Antibody variants against a thiamine-binding protein domain-containing protein from Actinomycetota

Target sequence: MIRVEFTIEPFIEGRPGPHVLAAIAAVESHGLTVEFGPFASEFRADDPTVFSAVSSLISEAYGNGATHVNIHLEKVAS

Starting Fv, with heavy (HC) and light (LC) chains each numbered sequentially: VH: QVQLVQSGAEVKKPGASVKVSCKASGYTSTTYILNWMRQAPGQGLEWMGWIFSGNGKTTYADKFQGRVTFTLDTSISTAYMELSRLRSDDTAVYYCAREALIDGTLLIDYWGQGTLVTVSS VL: DVVMTQSPLSLPVTLGQPASISCRSSQSLLASDGNTQLHWYLQKPGQSPQLLIYLVSNRFSGVPDRFSGSGSGTDFTLKISRVEAEDVGVYYCMQELQGRYTFGQGTKLEIK

Predicted starting complex, target first:
Amino acid sequence: MIRVEFTIEPFIEGRPGPHVLAAIAAVESHGLTVEFGPFASEFRADDPTVFSAVSSLISEAYGNGATHVNIHLEKVAS
Amino acid sequence: QVQLVQSGAEVKKPGASVKVSCKASGYTSTTYILNWMRQAPGQGLEWMGWIFSGNGKTTYADKFQGRVTFTLDTSISTAYMELSRLRSDDTAVYYCAREALIDGTLLIDYWGQGTLVTVSS
Amino acid sequence: DVVMTQSPLSLPVTLGQPASISCRSSQSLLASDGNTQLHWYLQKPGQSPQLLIYLVSNRFSGVPDRFSGSGSGTDFTLKISRVEAEDVGVYYCMQELQGRYTFGQGTKLEIK
């Protein structure tokens, strides 16, 4: 089980931008739910699902105007 | 196929409140921006604000600030618009509409069928 | 606070003839990303509005190529090269700077 935290720049106050919504949709297309925290968004899945979802997230974010994608991956208990 | 299905027509007295529902179905994402618009009979479209389904963050048009509230029940994919202290000039068709990502930008591309709210004594 | 002004407000057109609708904004609609945030919607009689043109000149999926958009800065135009009966309705321009939206007053297109 891997926990993924991510942020996507540019930051837009009070509103998710196209890069953020594209990234979220990419993660959700893998059957995952994104949780929104005050500083970052996160999701969890088994290792293969995370690797595929993170790849899609990065691709969709940069394809839709992201300038930076910040990702933290942490192995956690199942 | 994407659908936004709104609650039925309402008749209200001045001073009351109305709560219009908008149920989303037919798409794989539960994360979206939903806009609310209204249109008085024979008049143009007026934007009321939006809500982000991910965290419930809202923005209201200045005209409606203090009278309108957008809420969500994500468990049933339903958004609500509540307008308080109704006046006769609040008589309108109220629309919900989602934003979709098109060609690198977010656009309001899909609208609910509309909900007629009539405010009369 | 961006004001959108359309002209004409009423547009009777002979079937098969061209039509042109003007939209002017109170400030430039050019965003920092280089996109100009001007869109066009059509509301057919008894229907919800539908997207026609986005980012000034891009036709939305399924929109016939007789519809075209142009303009920059504060002045925008929607053109229909040959009006058909199905084009009857009210046309709105809309701006979306900084996640806030304003519609023009609408232009009612009718076949005369």

All structures and binding outcomes here are computed predictions rather than measurements.

Mutant 1. HC L101→I changes a CDR-H3 leucine that rests against the target's helical residues P18, A22 and N64. Predicted affinity goes up sharply over the start, and this mutant becomes the running best. Isoleucine keeps target P18 and A22 and exchanges N64 for L21, while HC L106 gains target G17. Branching nearer the backbone probably fits this nonpolar patch better.

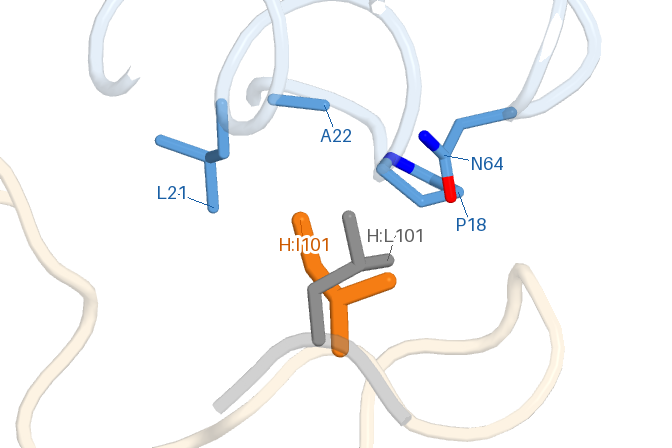
HC L101→I beside target P18, L21, A22 and N64, with the old side chain gray, the new one orange and target residues blue. Only one of the repeated predictions is pictured each time, with dashes for its possible hydrogen bonds; the description keeps to bonds found in a majority of the models.

Mutant 2. HC K57→H/I101→M replaces a lysine touching target G14 and the isoleucine on target P18, L21 and A22. In the computational screen, the pair is predicted to weaken binding greatly. Histidine still meets G14, but methionine misses L21, and a backbone hydrogen bond between HC T30 and target E28 disappears. Losing L21 may matter, though the swaps are not separated.

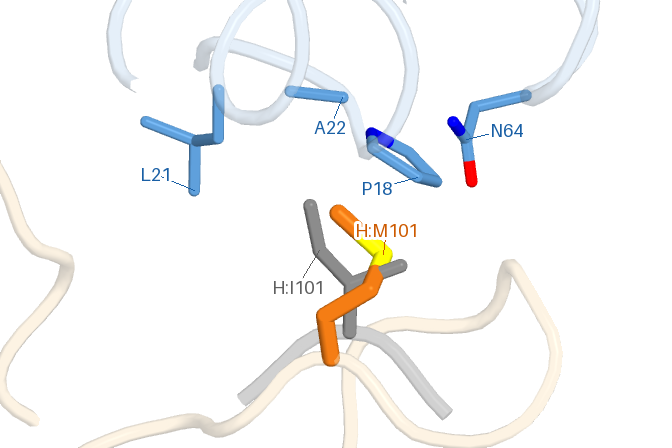
HC I101→M with target P18, L21, A22 and N64.

Mutant 3. HC E99→I replaces the glutamate that forms a salt bridge with target R15. Modelled affinity relative to the running best falls. Isoleucine only grazes the arginine, and HC I33 and F52 lose target P16 and L21, respectively. R15 finds a new salt bridge with LC E96 and a contact with HC L106, which apparently do not compensate.

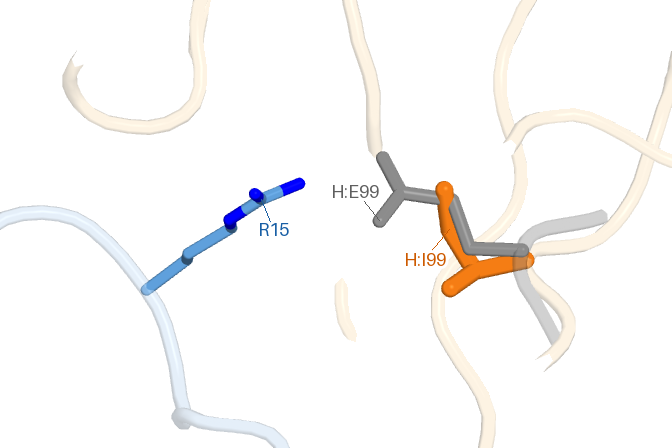
HC E99→I with target R15.

Mutant 4. HC I101→L/LC L30→V returns leucine to the patch of target P18, L21 and A22 and alters a CDR-L1 residue with no lasting target contact. Predicted affinity goes down steeply. LC V30 makes no steady contact either, HC L101 misses target L21, and the backbone hydrogen bond between HC T30 and target E28 is lost. Read alongside mutant 1, this points to the heavy-chain leucine.

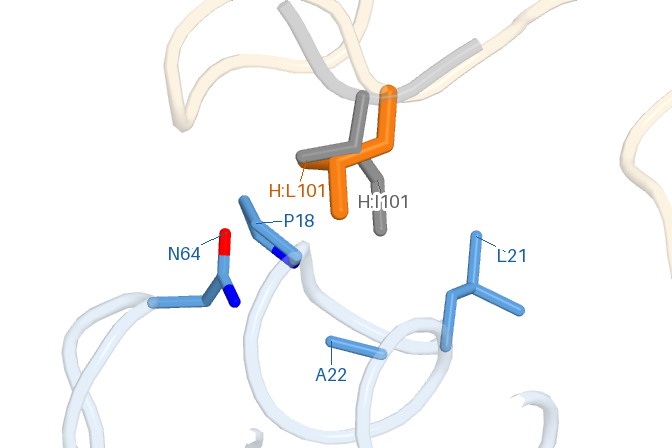
HC I101→L with target P18, L21, A22 and N64.

Mutant 5. HC T31→Q/L106→W enlarges two residues: the threonine touches target I24 and F36 and hydrogen-bonds to E28, while the leucine covers target G17, P18 and L21. The pair is predicted to weaken binding severely. The complex cannot be modelled with confidence, so crowding is only a guess at the cause.

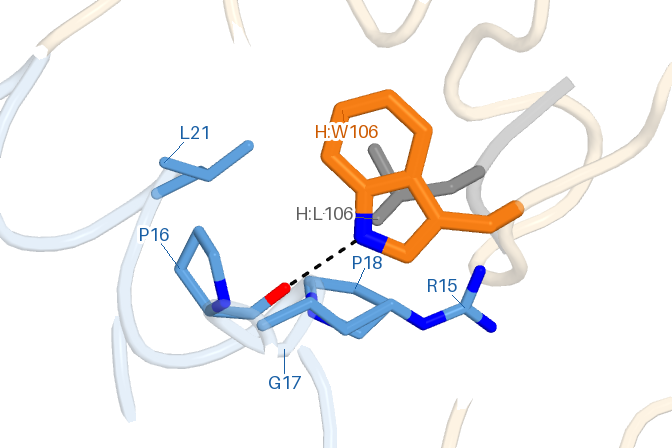
HC L106→W with target R15, P16, G17, P18 and L21.

Mutant 6. HC S29→D/T30→K puts charges on two CDR-H1 positions that hydrogen-bond to target E28. Computed affinity rises, and both swaps join the running best. HC K30 keeps the backbone hydrogen bond and lies against E28, while HC D29 brings a like charge close to it. Attraction between lysine and glutamate may outweigh that repulsion, but neither swap is tested alone.

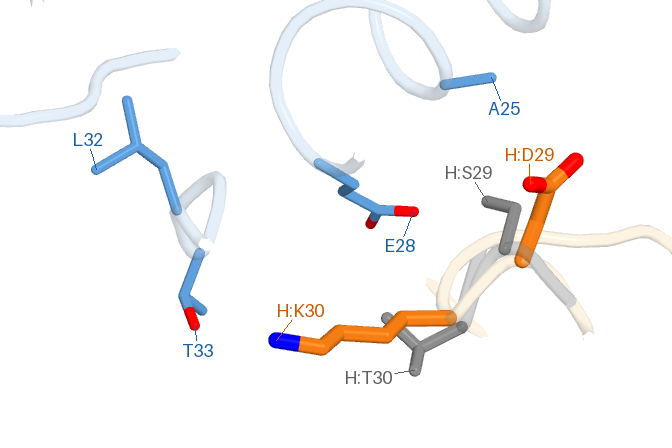
HC S29→D/T30→K with target A25, E28, L32 and T33.

Mutant 7. HC F52→G/L106→S removes a ring lying on target P16, L21 and F36 and shortens the leucine on target G17, P18 and L21. Predicted affinity drops far below the running best. The pose shifts: glycine scarcely reaches L21, serine meets target I12, and HC Y32 settles onto target P18, L21 and A22. HC T31 loses target I24 and a hydrogen bond to E28, and HC K30 no longer lies against that glutamate. The two large nonpolar side chains probably help hold the antibody in register.

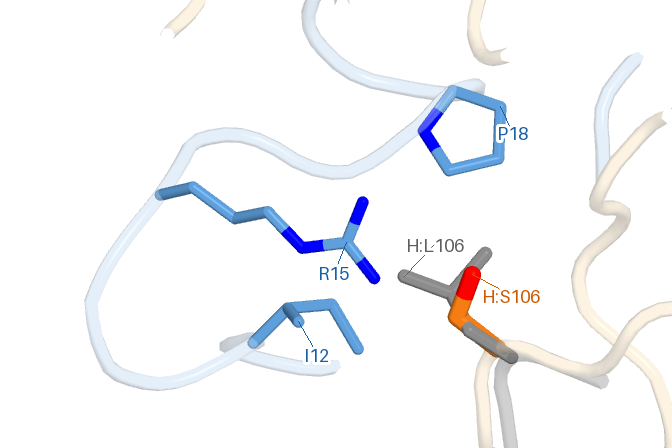
HC L106→S with target I12, R15 and P18, the old binder laid onto the new pose.

Mutant 8. HC I101→T/G104→A changes the isoleucine on target P18, L21 and A22 and a glycine that skims target P18 and N64. The screen predicts weaker binding. Alanine makes a firmer contact with N64, but threonine only brushes P18, L21 and N64. Threonine branches as isoleucine does, which suggests that HC position 101 also needs nonpolar bulk.

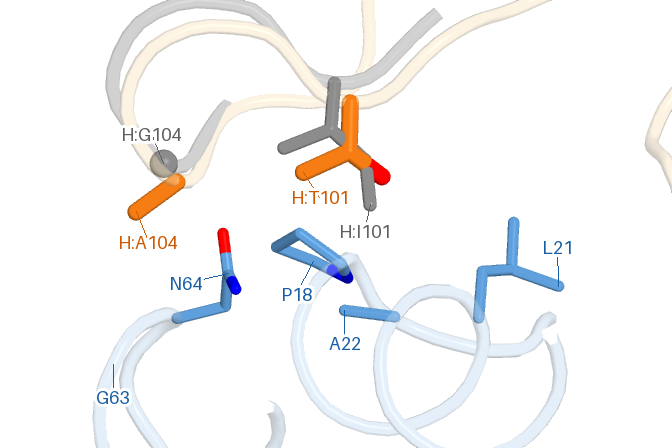
HC I101→T/G104→A with target P18, L21, A22, G63 and N64.

Mutant 9. HC W50→N/G54→A replaces the tryptophan against target R15 and a glycine at the fringe of target F36. Modelled affinity falls a long way. Asparagine holds no steady contact, although alanine now sits on F36 and HC L106 picks up R15. An indole offers arginine a broad, electron-rich surface, and its removal is the likelier cause.

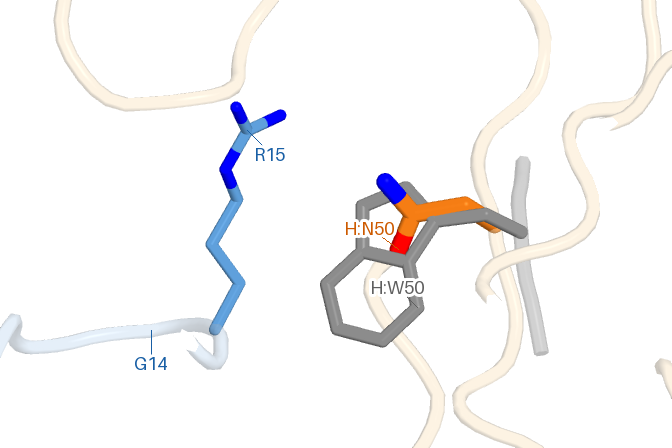
HC W50→N with target G14 and R15.

Mutant 10. HC T31→V/F52→L alters the threonine on target I24, E28 and F36 and the phenylalanine on target P16, L21 and F36. Predicted affinity goes down sharply. Valine, lacking a hydroxyl, keeps only I24, and leucine falls short of L21. HC N55 gains target F36, while HC I33 loses target P16. Both the missing hydrogen bonds to E28 and the thinner packing could contribute.

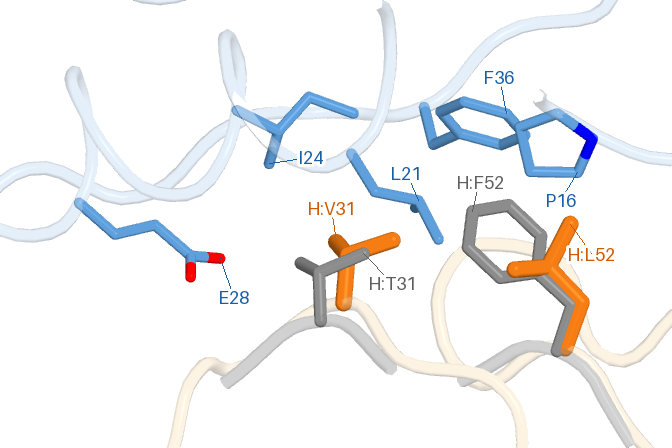
HC T31→V/F52→L with target P16, L21, I24, E28 and F36.

Mutant 11. HC L106→F puts a ring where leucine meets target G17, P18 and L21. The swap is predicted to weaken binding. Phenylalanine retains those partners and adds target R15 and P16, but HC I33 loses P16. The ring may be intruding on its neighbor's space, so wider contact need not mean better fit.

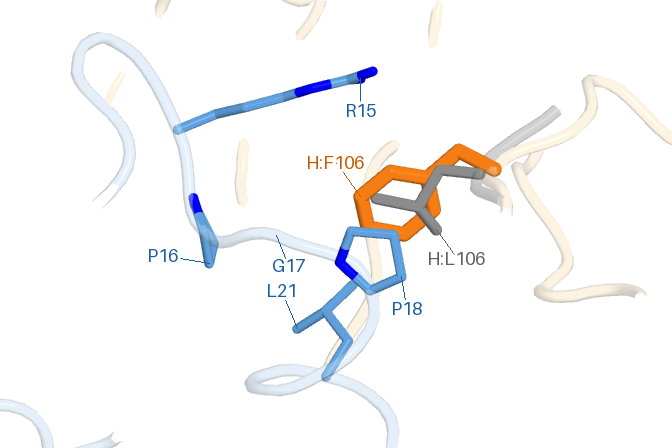
HC L106→F with target R15, P16, G17, P18 and L21.

Mutant 12. HC I101→M/G104→L replaces the isoleucine on target P18, L21 and A22 and the glycine near target P18 and N64. Against the running best, computed affinity falls steeply. Methionine again misses L21, and leucine, despite its size, only grazes target P18, G63 and N64. As in mutant 2, an unbranched chain seems a poor substitute for isoleucine, though the leucine may share the blame.

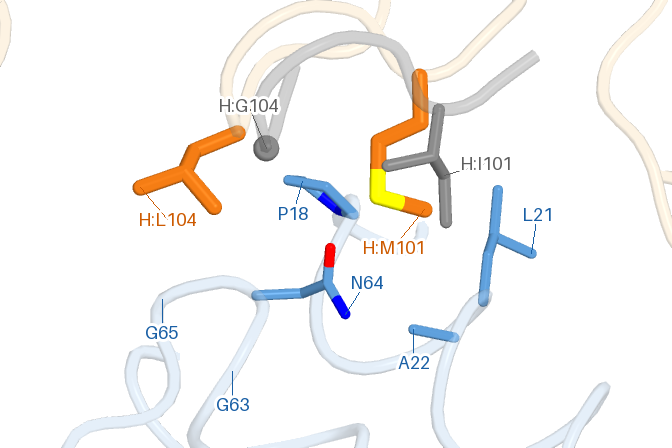
HC I101→M/G104→L with target P18, L21, A22, G63, N64 and G65.

Mutant 13. HC T31→W replaces the threonine that touches target I24 and F36 and hydrogen-bonds to E28. Predicted affinity goes down greatly. Tryptophan spreads across target I24, E28, V34 and F36 and still hydrogen-bonds to E28, but the backbone hydrogen bond is gone. The contacts hardly explain so large a loss; perhaps the indole keeps CDR-H1 from seating closely.

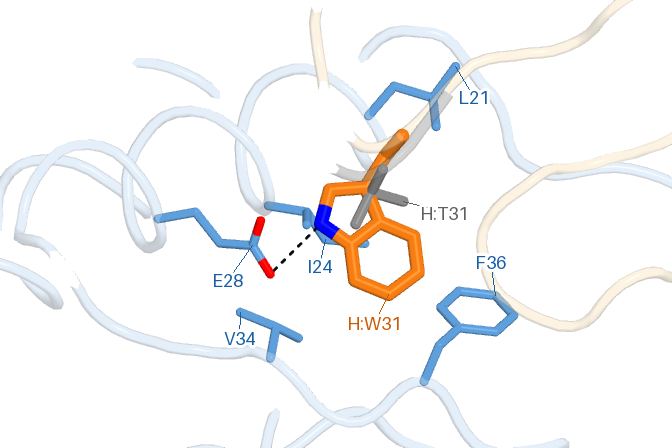
HC T31→W with target L21, I24, E28, V34 and F36.

Mutant 14. HC L106→R introduces a positive charge where leucine lies on target G17, P18 and L21. The screen predicts much weaker binding. The arginine keeps L21 and hydrogen-bonds to the backbone of target P16, but presses against target R15, which loses its salt bridge to HC E99 and its hydrogen bond to LC Y101. HC T31 also leaves target F36. Charge repulsion probably disrupts the network around R15.

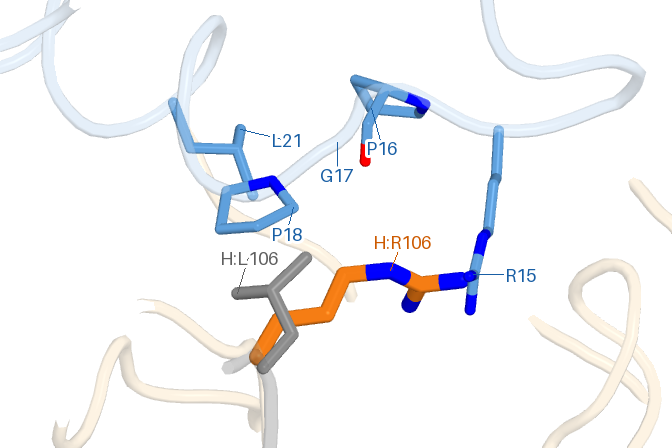
HC L106→R with target R15, P16, G17, P18 and L21.

Mutant 15. HC W50→K/I101→W changes the tryptophan on target R15 and the isoleucine on target P18, L21 and A22. Expected affinity falls far below the running best. No reliable arrangement of the complex emerges, so contacts offer no explanation. Lysine might repel R15, and tryptophan might overfill the helical patch.

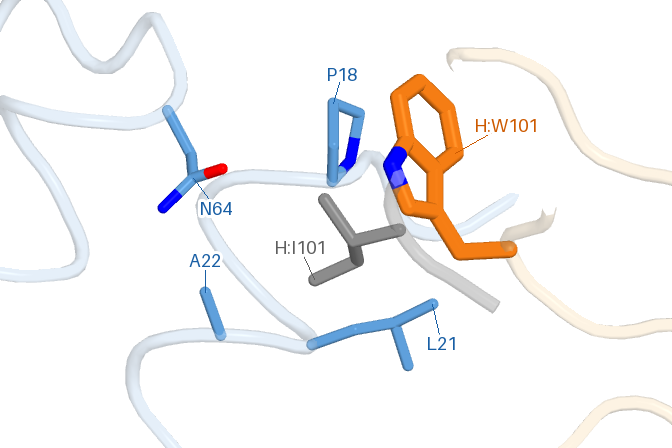
HC I101→W with target P18, L21, A22 and N64.

Mutant 16. HC F52→Y/N55→S adds a hydroxyl to the ring on target P16, L21 and F36 and shortens an asparagine that just reaches F36. Predicted affinity stays about the same, and the running best is retained. Tyrosine keeps only P16, and serine has no lasting partner. The contacts do not explain this tolerance, though keeping an aromatic ring may help.

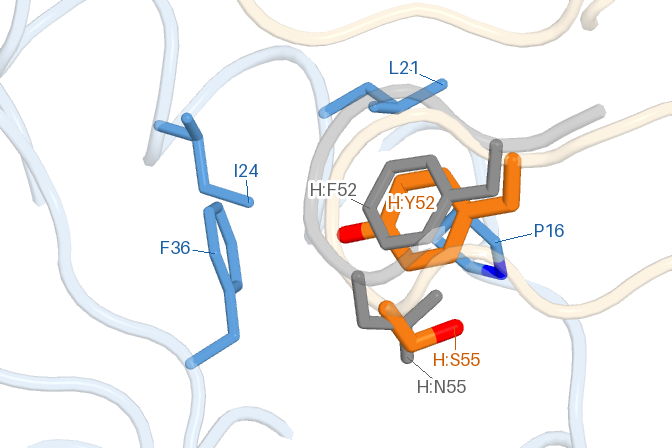
HC F52→Y/N55→S with target P16, L21, I24 and F36.

Mutant 17. HC D29→Y/K57→Y replaces the aspartate near target E28 and a lysine now only lightly touching target G14. The pair is predicted to weaken binding. HC Y29 rests on target A25 and HC Y57 on G14. Relieving a like-charge pairing and adding packing would ordinarily help, so the contacts leave this result unexplained.

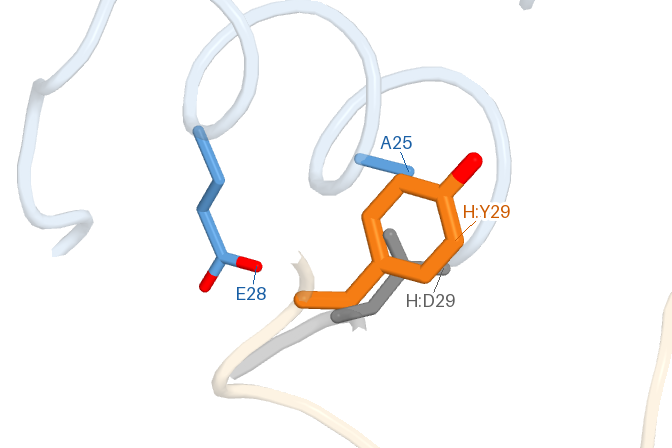
HC D29→Y with target A25 and E28.

Mutant 18. HC G104→A/LC Y101→F adds a methyl to the glycine skimming target P18 and N64 and removes the hydroxyl from a tyrosine hydrogen-bonded to target R15. Modelled affinity rises, and both swaps are kept. Alanine sits against N64, phenylalanine only brushes R15, and HC K30 no longer lies against target E28. The methyl may fill a small gap, but alanine also appears in the less favorable mutant 8, and neither swap is isolated.

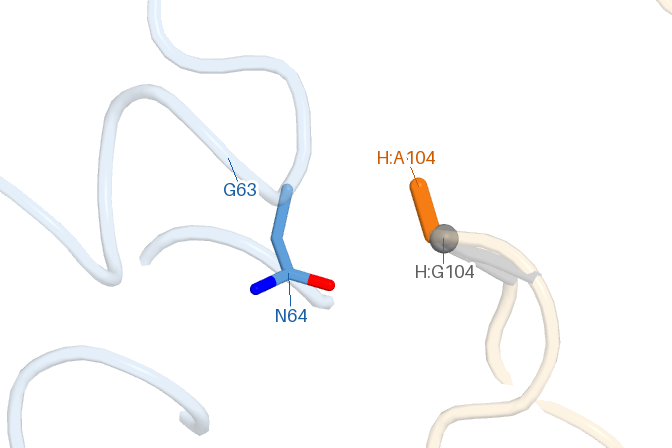
HC G104→A with target G63 and N64.

The best design overall is mutant 18, which carries HC S29→D/T30→K/L101→I/G104→A and LC Y101→F. Its interface is modelled with confidence, and its predicted binding is far better than that of the start.

Final sequence: VH: QVQLVQSGAEVKKPGASVKVSCKASGYTDKTYILNWMRQAPGQGLEWMGWIFSGNGKTTYADKFQGRVTFTLDTSISTAYMELSRLRSDDTAVYYCAREAIIDATLLIDYWGQGTLVTVSS VL: DVVMTQSPLSLPVTLGQPASISCRSSQSLLASDGNTQLHWYLQKPGQSPQLLIYLVSNRFSGVPDRFSGSGSGTDFTLKISRVEAEDVGVYYCMQELQGRFTFGQGTKLEIK

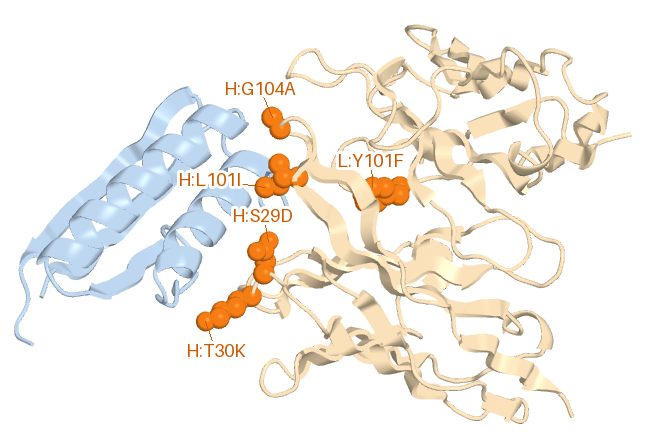
The whole final complex, with the target pale blue, the binder pale orange and side chains that differ from the start as orange spheres.

For this target, the predictions favor closely fitted aliphatic side chains on the helical patch of P18, L21 and A22. The clearest preference is isoleucine at HC 101, with leucine at HC 106 alongside it. HC I33 and an aromatic ring at HC 52 extend the nonpolar surface to target P16. Target R15 is best met by tryptophan at HC 50 and glutamate at HC 99, whereas its hydrogen bond to LC 101 appears dispensable. Target I24 and E28 favor the small, hydrogen-bonding threonine at HC 31. At the edges, HC D29 with K30, and HC A104 with LC F101, are supported only as pairs.

The predictions disfavor a positive charge beside target R15, large rings at HC 31 or 106, and mutants that trade the central nonpolar side chains for small or polar ones. Added contact is a poor guide when it comes at the cost of a neighbor's packing or a backbone hydrogen bond.